Q: How can a binder grip a surface where an exposed strand edge and acidic side chains lie beside aromatic rings and prolines? That is the problem posed by this site on the proteinase inhibitor I36 SMPI, from Streptomycetaceae.

The target sequence is: MRTTTPATMLTAATLAAATVLLPTAAPAAGAAAVPRGTCGPGELCLWGKPDYRGARQTHELFRVEIQNCVPLPPGTDAQSLVNRLGRPVTTYQSDECEETGEFETYPGDGTWIPQSPHRVRAFKVWER

The starting nanobody is: QVQLVESGGGLVQAGGSLRLSCAASGRTDGIYTMGWFRQAPGKERDIVAAIEGSDGRTYYADSVKGRFTISRDNAKNTVYLQMNSLKPEDTAVYYCNAIFRYSGGKRMELSWGQGTQVTVSS

Co-folded model of the target and the binder:
């Protein structure tokens, strides 16, 4: 039986290293080139041709009134889409959202449709 | 409902090949399209390839054209992704999904598989 003494290391380490390099928030890549078929959260993306080709239009959830018919700009239509609004979307062949023509409802949890079953002229966004 | 089970992921050297499988079960007669997606760490999930249920028309993301091939065996309700000439930037969790329509409905539904890891070492 003999005593053991714990070695106490006193480390006075006051490192006030102000690392000045805050990582810049990745620039909001909304202005950067968006790869074909990419659609950001909170967006509905529509393309004039299948396979996310042709003229692209983007509709943001906060700019769209729920349950209102939103016609695409005159002279445009869409044949592919990505729904990332977080809400269901109905797409319509009718530019007045009439259900006498073709229409289809897609979930909001990230739906990628390389070819719409109809030419899209209008849409509605639903609460659920 | 449609259930999806992926398989075929793993570790492979750059330049190598893997074949992913996605077996669908349940109400598979309503499938409109099936697709492969991938999600790398810190990135959003992106489409890789898709195949239509009706006519077999295929879609490929530009980053994989010429290297990846999607195909379907309708008798087995299985979709494959043949991945050739793999690069380290192909490293991701790969997900299968299916878009399907309720019998007689105008509302599509979405199912995802559990994901399978693909790791390409340099």

A: It has to pair polar groups while covering the greasy patches. The structures and binding effects described here all come from computer models, not measurements. Numbering is sequential along each chain and follows no antibody scheme.

The binder's CDR3 makes backbone hydrogen bonds with target Thr105, CDR2 lies near target Asp51 and Gln115, and framework residues Phe37 and Ile47 cover target Trp112. This is the working design until a variant improves on it.

Q: Does mutating the binder with Tyr32Val + Glu52His + Arg57Ile damage binding?

A: It does; predicted binding suffers. Binder Tyr32 hydrogen-bonds to the backbone of target Gln115, and binder Glu52 rests against that residue, but neither replacement keeps a steady contact. Arg57Ile also removes a salt bridge to target Asp51. No single loss can be blamed.

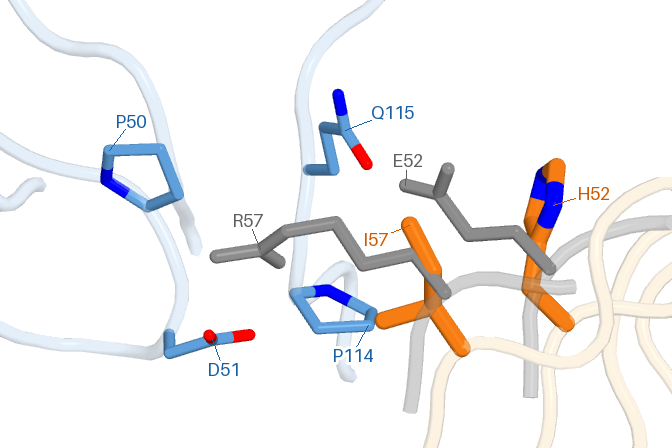
Arg57Ile and Glu52His near target Asp51 and Gln115, with old side chains gray, new ones orange and target residues blue. Dashes in these pictures mark polar contacts in a single prediction; the discussion ignores those that don't recur across predictions.

Q: Is Glu52Asn + Tyr59Lys + Glu109Asp predicted to bind more strongly?

A: No, it appears to bind far more weakly, and no reliable pose emerges. Binder Tyr59 normally lies against target Asp51, Tyr52 and Pro114, and a flexible lysine may be a poor substitute for that broad ring.

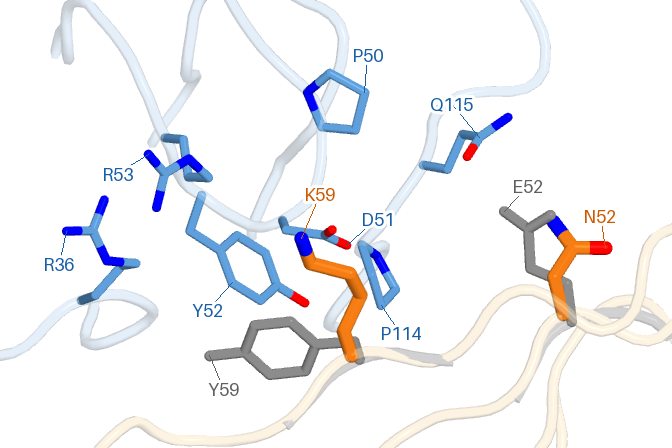
Tyr59Lys and Glu52Asn, laid onto the earlier pose, near target Asp51, Tyr52, Pro114 and Gln115.

Q: Would the nanobody bind better or worse after Glu52Phe + Met108Ile?

A: Far worse, the models suggest, and in a different pose. Binder Met108 had backbone pairing with target Thr105 and contact with target Glu104 and Tyr106. Now binder Phe52 occupies that patch, while Ile108 lands on target Pro88 and Trp126.

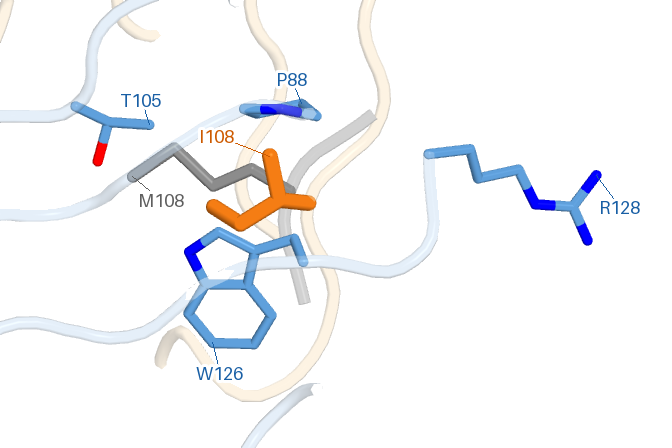
Met108Ile, with the old binder laid onto the new pose, near target Pro88, Thr105 and Trp126.

Q: Does Ile99Gln + Leu110His harm binding?

A: It does; predicted binding suffers badly, with no dependable pose. Binder Ile99 sits on target Thr111 and Ile113, and Leu110 grazes the surface nearby. Polar replacements plausibly fit this largely nonpolar patch poorly.

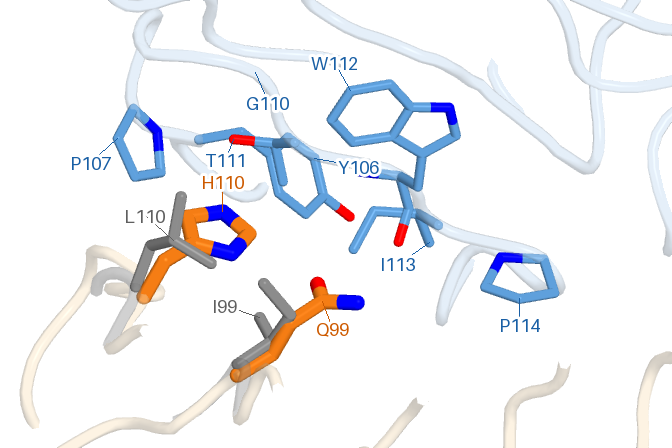
Leu110His and Ile99Gln, laid onto the earlier pose, near target Pro107, Thr111 and Ile113.

Q: Is Tyr32His + Thr58Val + Glu109Arg expected to bind more strongly?

A: No, it appears comparable, so the working design stays. Binder position 32 loses its contacts and Lys106 loses its backbone pairing, while binder Arg107 gains a hydrogen bond to the backbone of target Arg128. That gain may offset the losses; binder positions 58 and 109 remain peripheral.

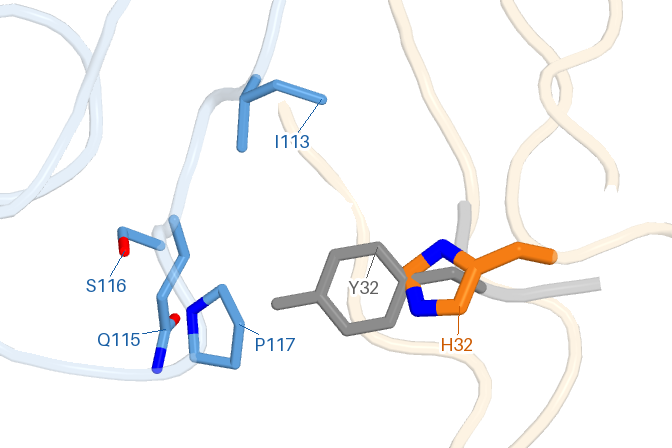
Tyr32His near target Ile113, Gln115 and Pro117.

Q: Would binding be better or worse after Arg101Trp + Lys106Arg?

A: Much worse, by prediction. Binder Trp101 touches target Glu104 and Pro117 but cannot replace arginine's salt bridge to Glu104. Binder Arg106 keeps the backbone pairing, yet here lacks lysine's bridge to target Glu102. Leaving these acids unpaired is a likely cost.

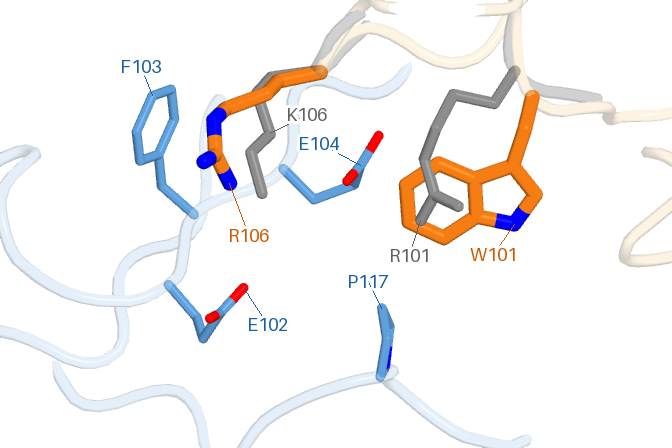
Lys106Arg and Arg101Trp near target Glu102, Phe103, Glu104 and Pro117.

Q: Does Ala50Tyr + Met108Ile damage binding?

A: It does; computed binding falls sharply, and the pose is uncertain. Binder Ala50 only brushes target Pro114, but there may be no room for tyrosine. Branched isoleucine may also fit the target strand less well than methionine.

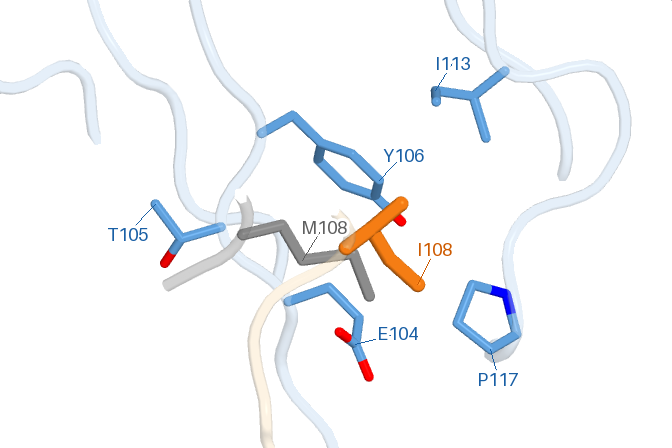
Met108Ile near target Glu104, Thr105 and Tyr106.

Q: Is Glu52Leu + Gly53Ser + Lys106Arg predicted to bind more strongly?

A: Yes, it appears to, and it becomes the working design. Binder Arg106 keeps the salt bridge to target Glu102 and adds a hydrogen bond to the backbone of target Phe103, as its branched, donor-rich tip allows. Binder Leu52 covers target Gln115 without bringing a negative charge near target Asp51, while binder Ser53 makes no steady contact. Both arginine and leucine could contribute.

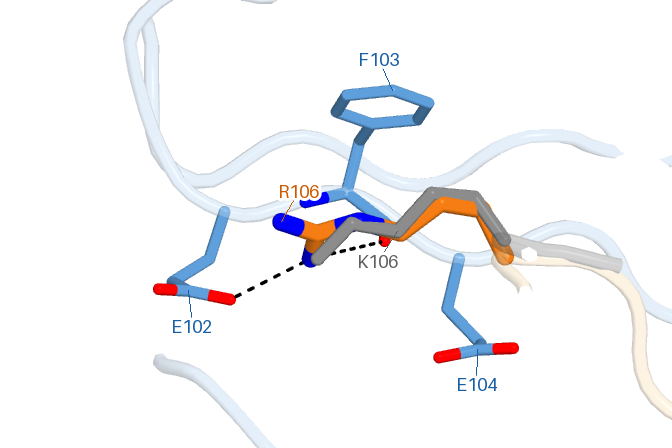
Lys106Arg near target Glu102, Phe103 and Glu104.

Q: Would that design bind better or worse after Arg57Ser + Leu110Gly?

A: Better, according to the prediction, and both mutations carry forward. Binder Ser57 gives up the salt bridge to target Asp51 and the hydrogen bond to target Gln115, losses that do not explain a gain. However, the binder's framework Trp112 now meets the target's own Trp112. Perhaps removing the neighboring leucine lets these rings approach.

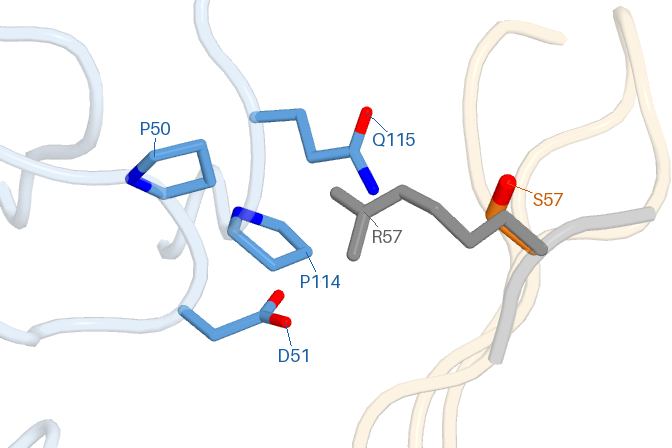
Arg57Ser near target Asp51, Pro114 and Gln115.

Q: Does Tyr32Trp + Leu52His + Tyr59Gln hurt binding?

A: It does; modelled binding suffers greatly. Binder Trp32 keeps most of tyrosine's contacts, and His52 and Gln59 gain hydrogen bonds to target Asp51 and Arg36, respectively. But binder position 59 no longer covers target Tyr52 and Pro114. New hydrogen bonds, which compete with water, seemingly fail to repay the lost packing.

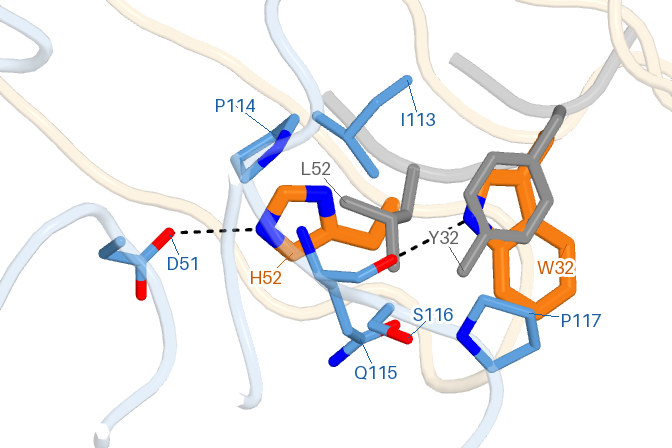
Tyr32Trp and Leu52His near target Asp51, Pro114, Gln115 and Pro117.

Q: Is Tyr59Lys + Met108Phe predicted to bind more strongly?

A: No, it appears far weaker. Binder Phe108 preserves methionine's contacts and also reaches target Pro117. Binder Lys59 forms a salt bridge with target Asp51 but abandons target Tyr52 and Pro114, making it the likelier cause.

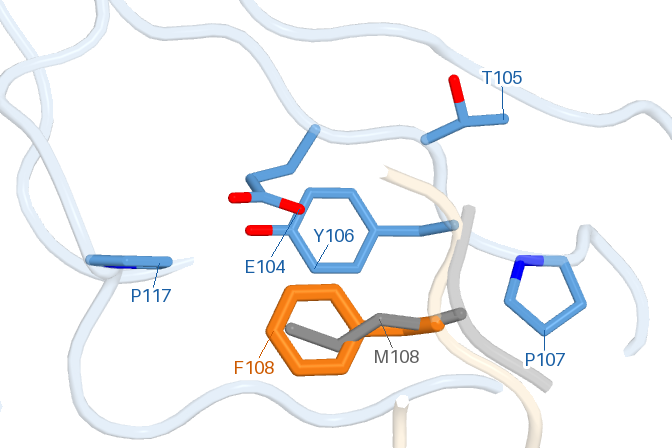
Met108Phe near target Glu104, Tyr106 and Pro117.

Q: Would the nanobody bind better or worse after Tyr59Lys + Arg107Asn + Met108Arg?

A: Far worse in the models, which cannot settle on a pose. The variant puts charges where binder Tyr59 and Met108 lay against target Tyr52 and Tyr106, so it may disturb both patches at once.

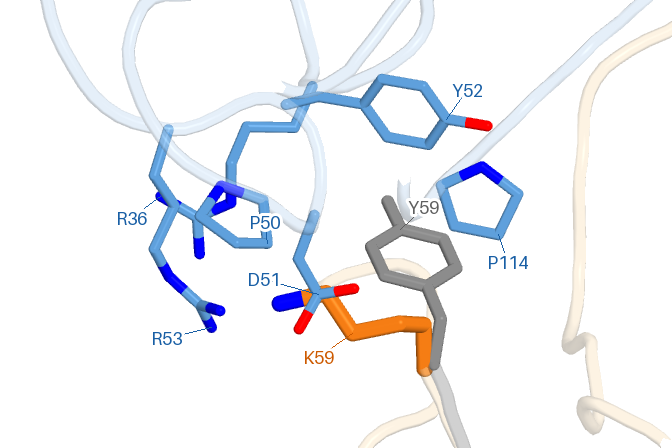
Tyr59Lys, laid onto the earlier pose, near target Asp51, Tyr52 and Pro114.

Q: Does Asp55Gly + Arg107Ala + Gly110Glu damage binding?

A: It does; expected binding drops steeply, and no trustworthy pose remains. Binder Asp55 had no steady contact, Arg107 lay along target Thr105, and Gly110 just grazed target Pro107. Glutamate may be hard to accommodate in place of that glycine, but the contacts leave the cause open.

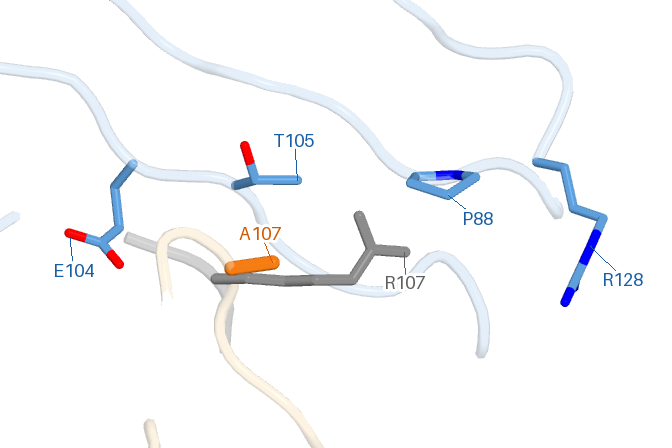
Arg107Ala near target Glu104, Thr105 and Arg128.

Q: Is Ser57Tyr + Tyr59Val predicted to bind more strongly?

A: No, it appears much weaker, and the pose shifts. Binder Tyr57 gains a hydrogen bond to target Asp51 and leans on target Gln115. Binder Val59 still touches target Asp51 and Pro114 but misses Tyr52, again suggesting that the aromatic contact matters.

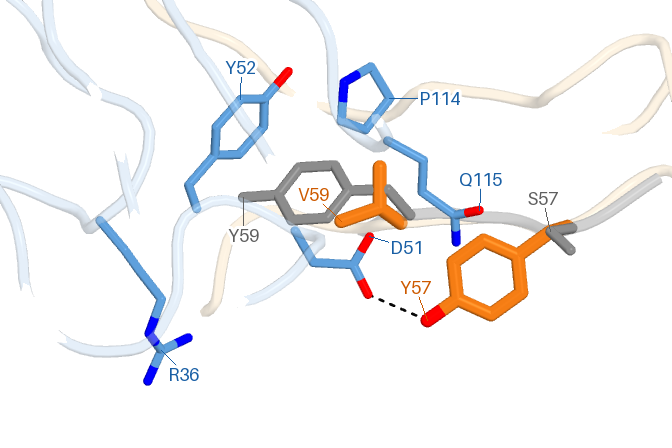
Tyr59Val and Ser57Tyr near target Asp51, Tyr52, Pro114 and Gln115.

Q: Would binding be better or worse after Ile99Val + Arg107Val?

A: Neither; it is predicted to be similar, and the working design stands. Binder Val99 covers target Thr111 and Ile113 as isoleucine does. Binder Val107 only skims target Glu104 and Thr105, so arginine's closer contacts there seem dispensable.

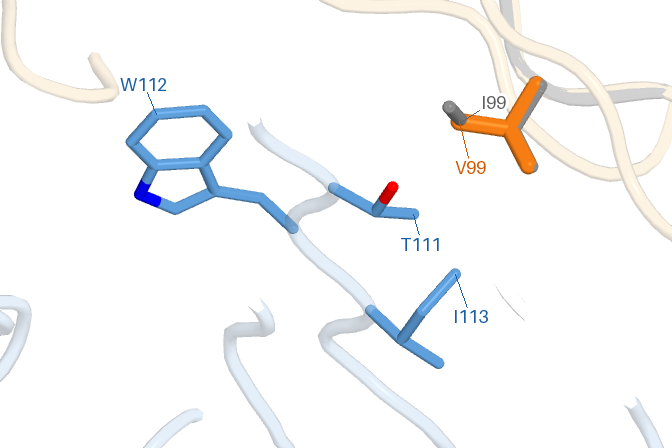
Ile99Val near target Thr111, Trp112 and Ile113.

Q: Does Leu52Asn + Gly105Ser impair binding?

A: It does; predicted binding suffers. Binder Asn52 trades leucine's packing against target Gln115 for a hydrogen bond, which may not repay the cost of shedding water. Binder position 105 hardly meets target Glu104 either way, although losing glycine could strain the loop.

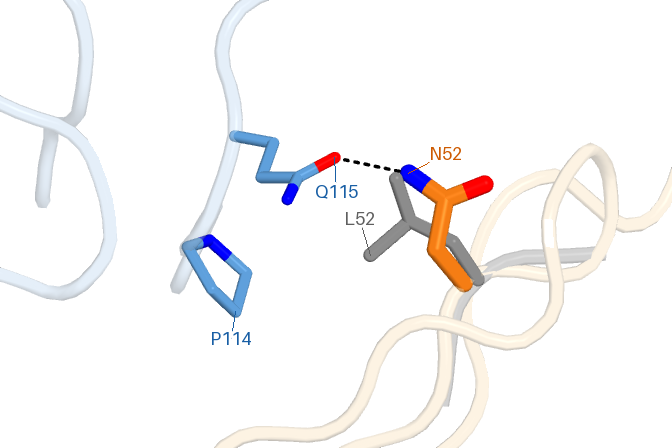
Leu52Asn near target Pro114 and Gln115.

Q: Is Tyr59Trp + Met108Asn expected to bind more strongly?

A: No, it appears to bind far more weakly, without a convincing pose. Tryptophan may be too large for the space by target Tyr52, or asparagine too short and polar to cover target Tyr106. The effects cannot be separated.

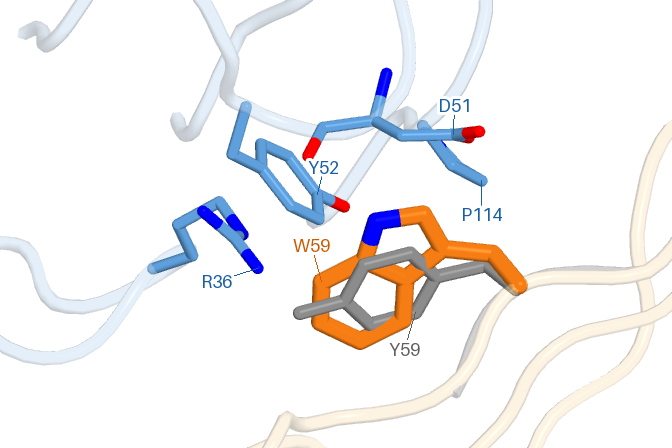
Tyr59Trp, laid onto the earlier pose, near target Asp51, Tyr52 and Pro114.

Q: Would the nanobody bind better or worse after Met108Phe + Glu109Tyr?

A: Neither; computed binding is similar, so these mutations are not kept. Binder Phe108 retains the strand contacts and adds target Pro117, while Tyr109, like glutamate, scarcely reaches target Pro107. This tolerance points to lysine as the main problem in Tyr59Lys + Met108Phe.

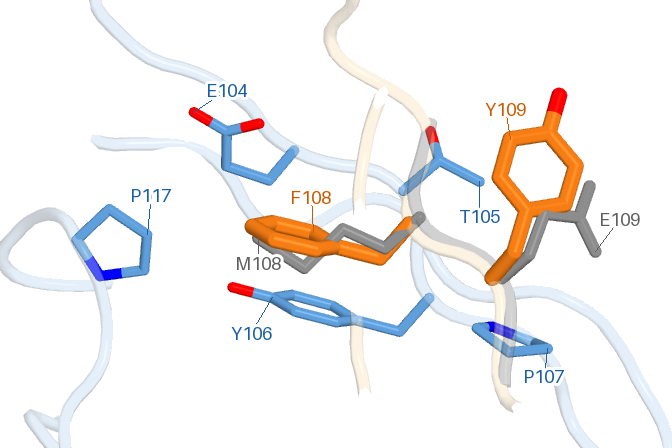
Met108Phe and Glu109Tyr near target Glu104, Tyr106, Pro107 and Pro117.

Q: Which design comes out best overall?

A: The one carrying Glu52Leu + Gly53Ser + Arg57Ser + Lys106Arg + Leu110Gly, which is predicted to bind far better than the start, with a confidently modelled interface.

Its sequence is: QVQLVESGGGLVQAGGSLRLSCAASGRTDGIYTMGWFRQAPGKERDIVAAILSSDGSTYYADSVKGRFTISRDNAKNTVYLQMNSLKPEDTAVYYCNAIFRYSGGRRMEGSWGQGTQVTVSS

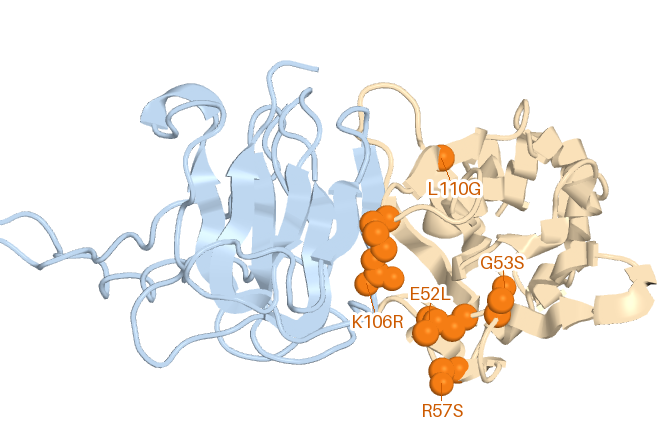
The whole final complex, with the target pale blue, the binder pale orange and side chains that differ from the start as orange spheres.

Q: What does this target want from a binder?

A: The predictions favor a CDR3 that pairs its backbone with target Thr105 and offers positive side chains, Arg101 and Arg106, to target Glu104 and Glu102. Around that, they favor nonpolar cover: methionine or phenylalanine at binder position 108, isoleucine or valine at 99, and framework Phe37, Ile47 and Trp112 against the target's Trp112. In CDR2, they favor Tyr59 across target Tyr52 and Pro114, and Leu52 on target Gln115. Small residues at binder positions 57 and 110 do well together.

Since the mutations come in groups, individual preferences are inferences. Still, every variant replacing binder Tyr59 is predicted to fare far worse, as is every one with isoleucine, asparagine or arginine at 108, or histidine or glutamate at 110. The models also argue against leaving target Glu102 and Glu104 unpaired, and against trading close nonpolar packing for an extra hydrogen bond or salt bridge.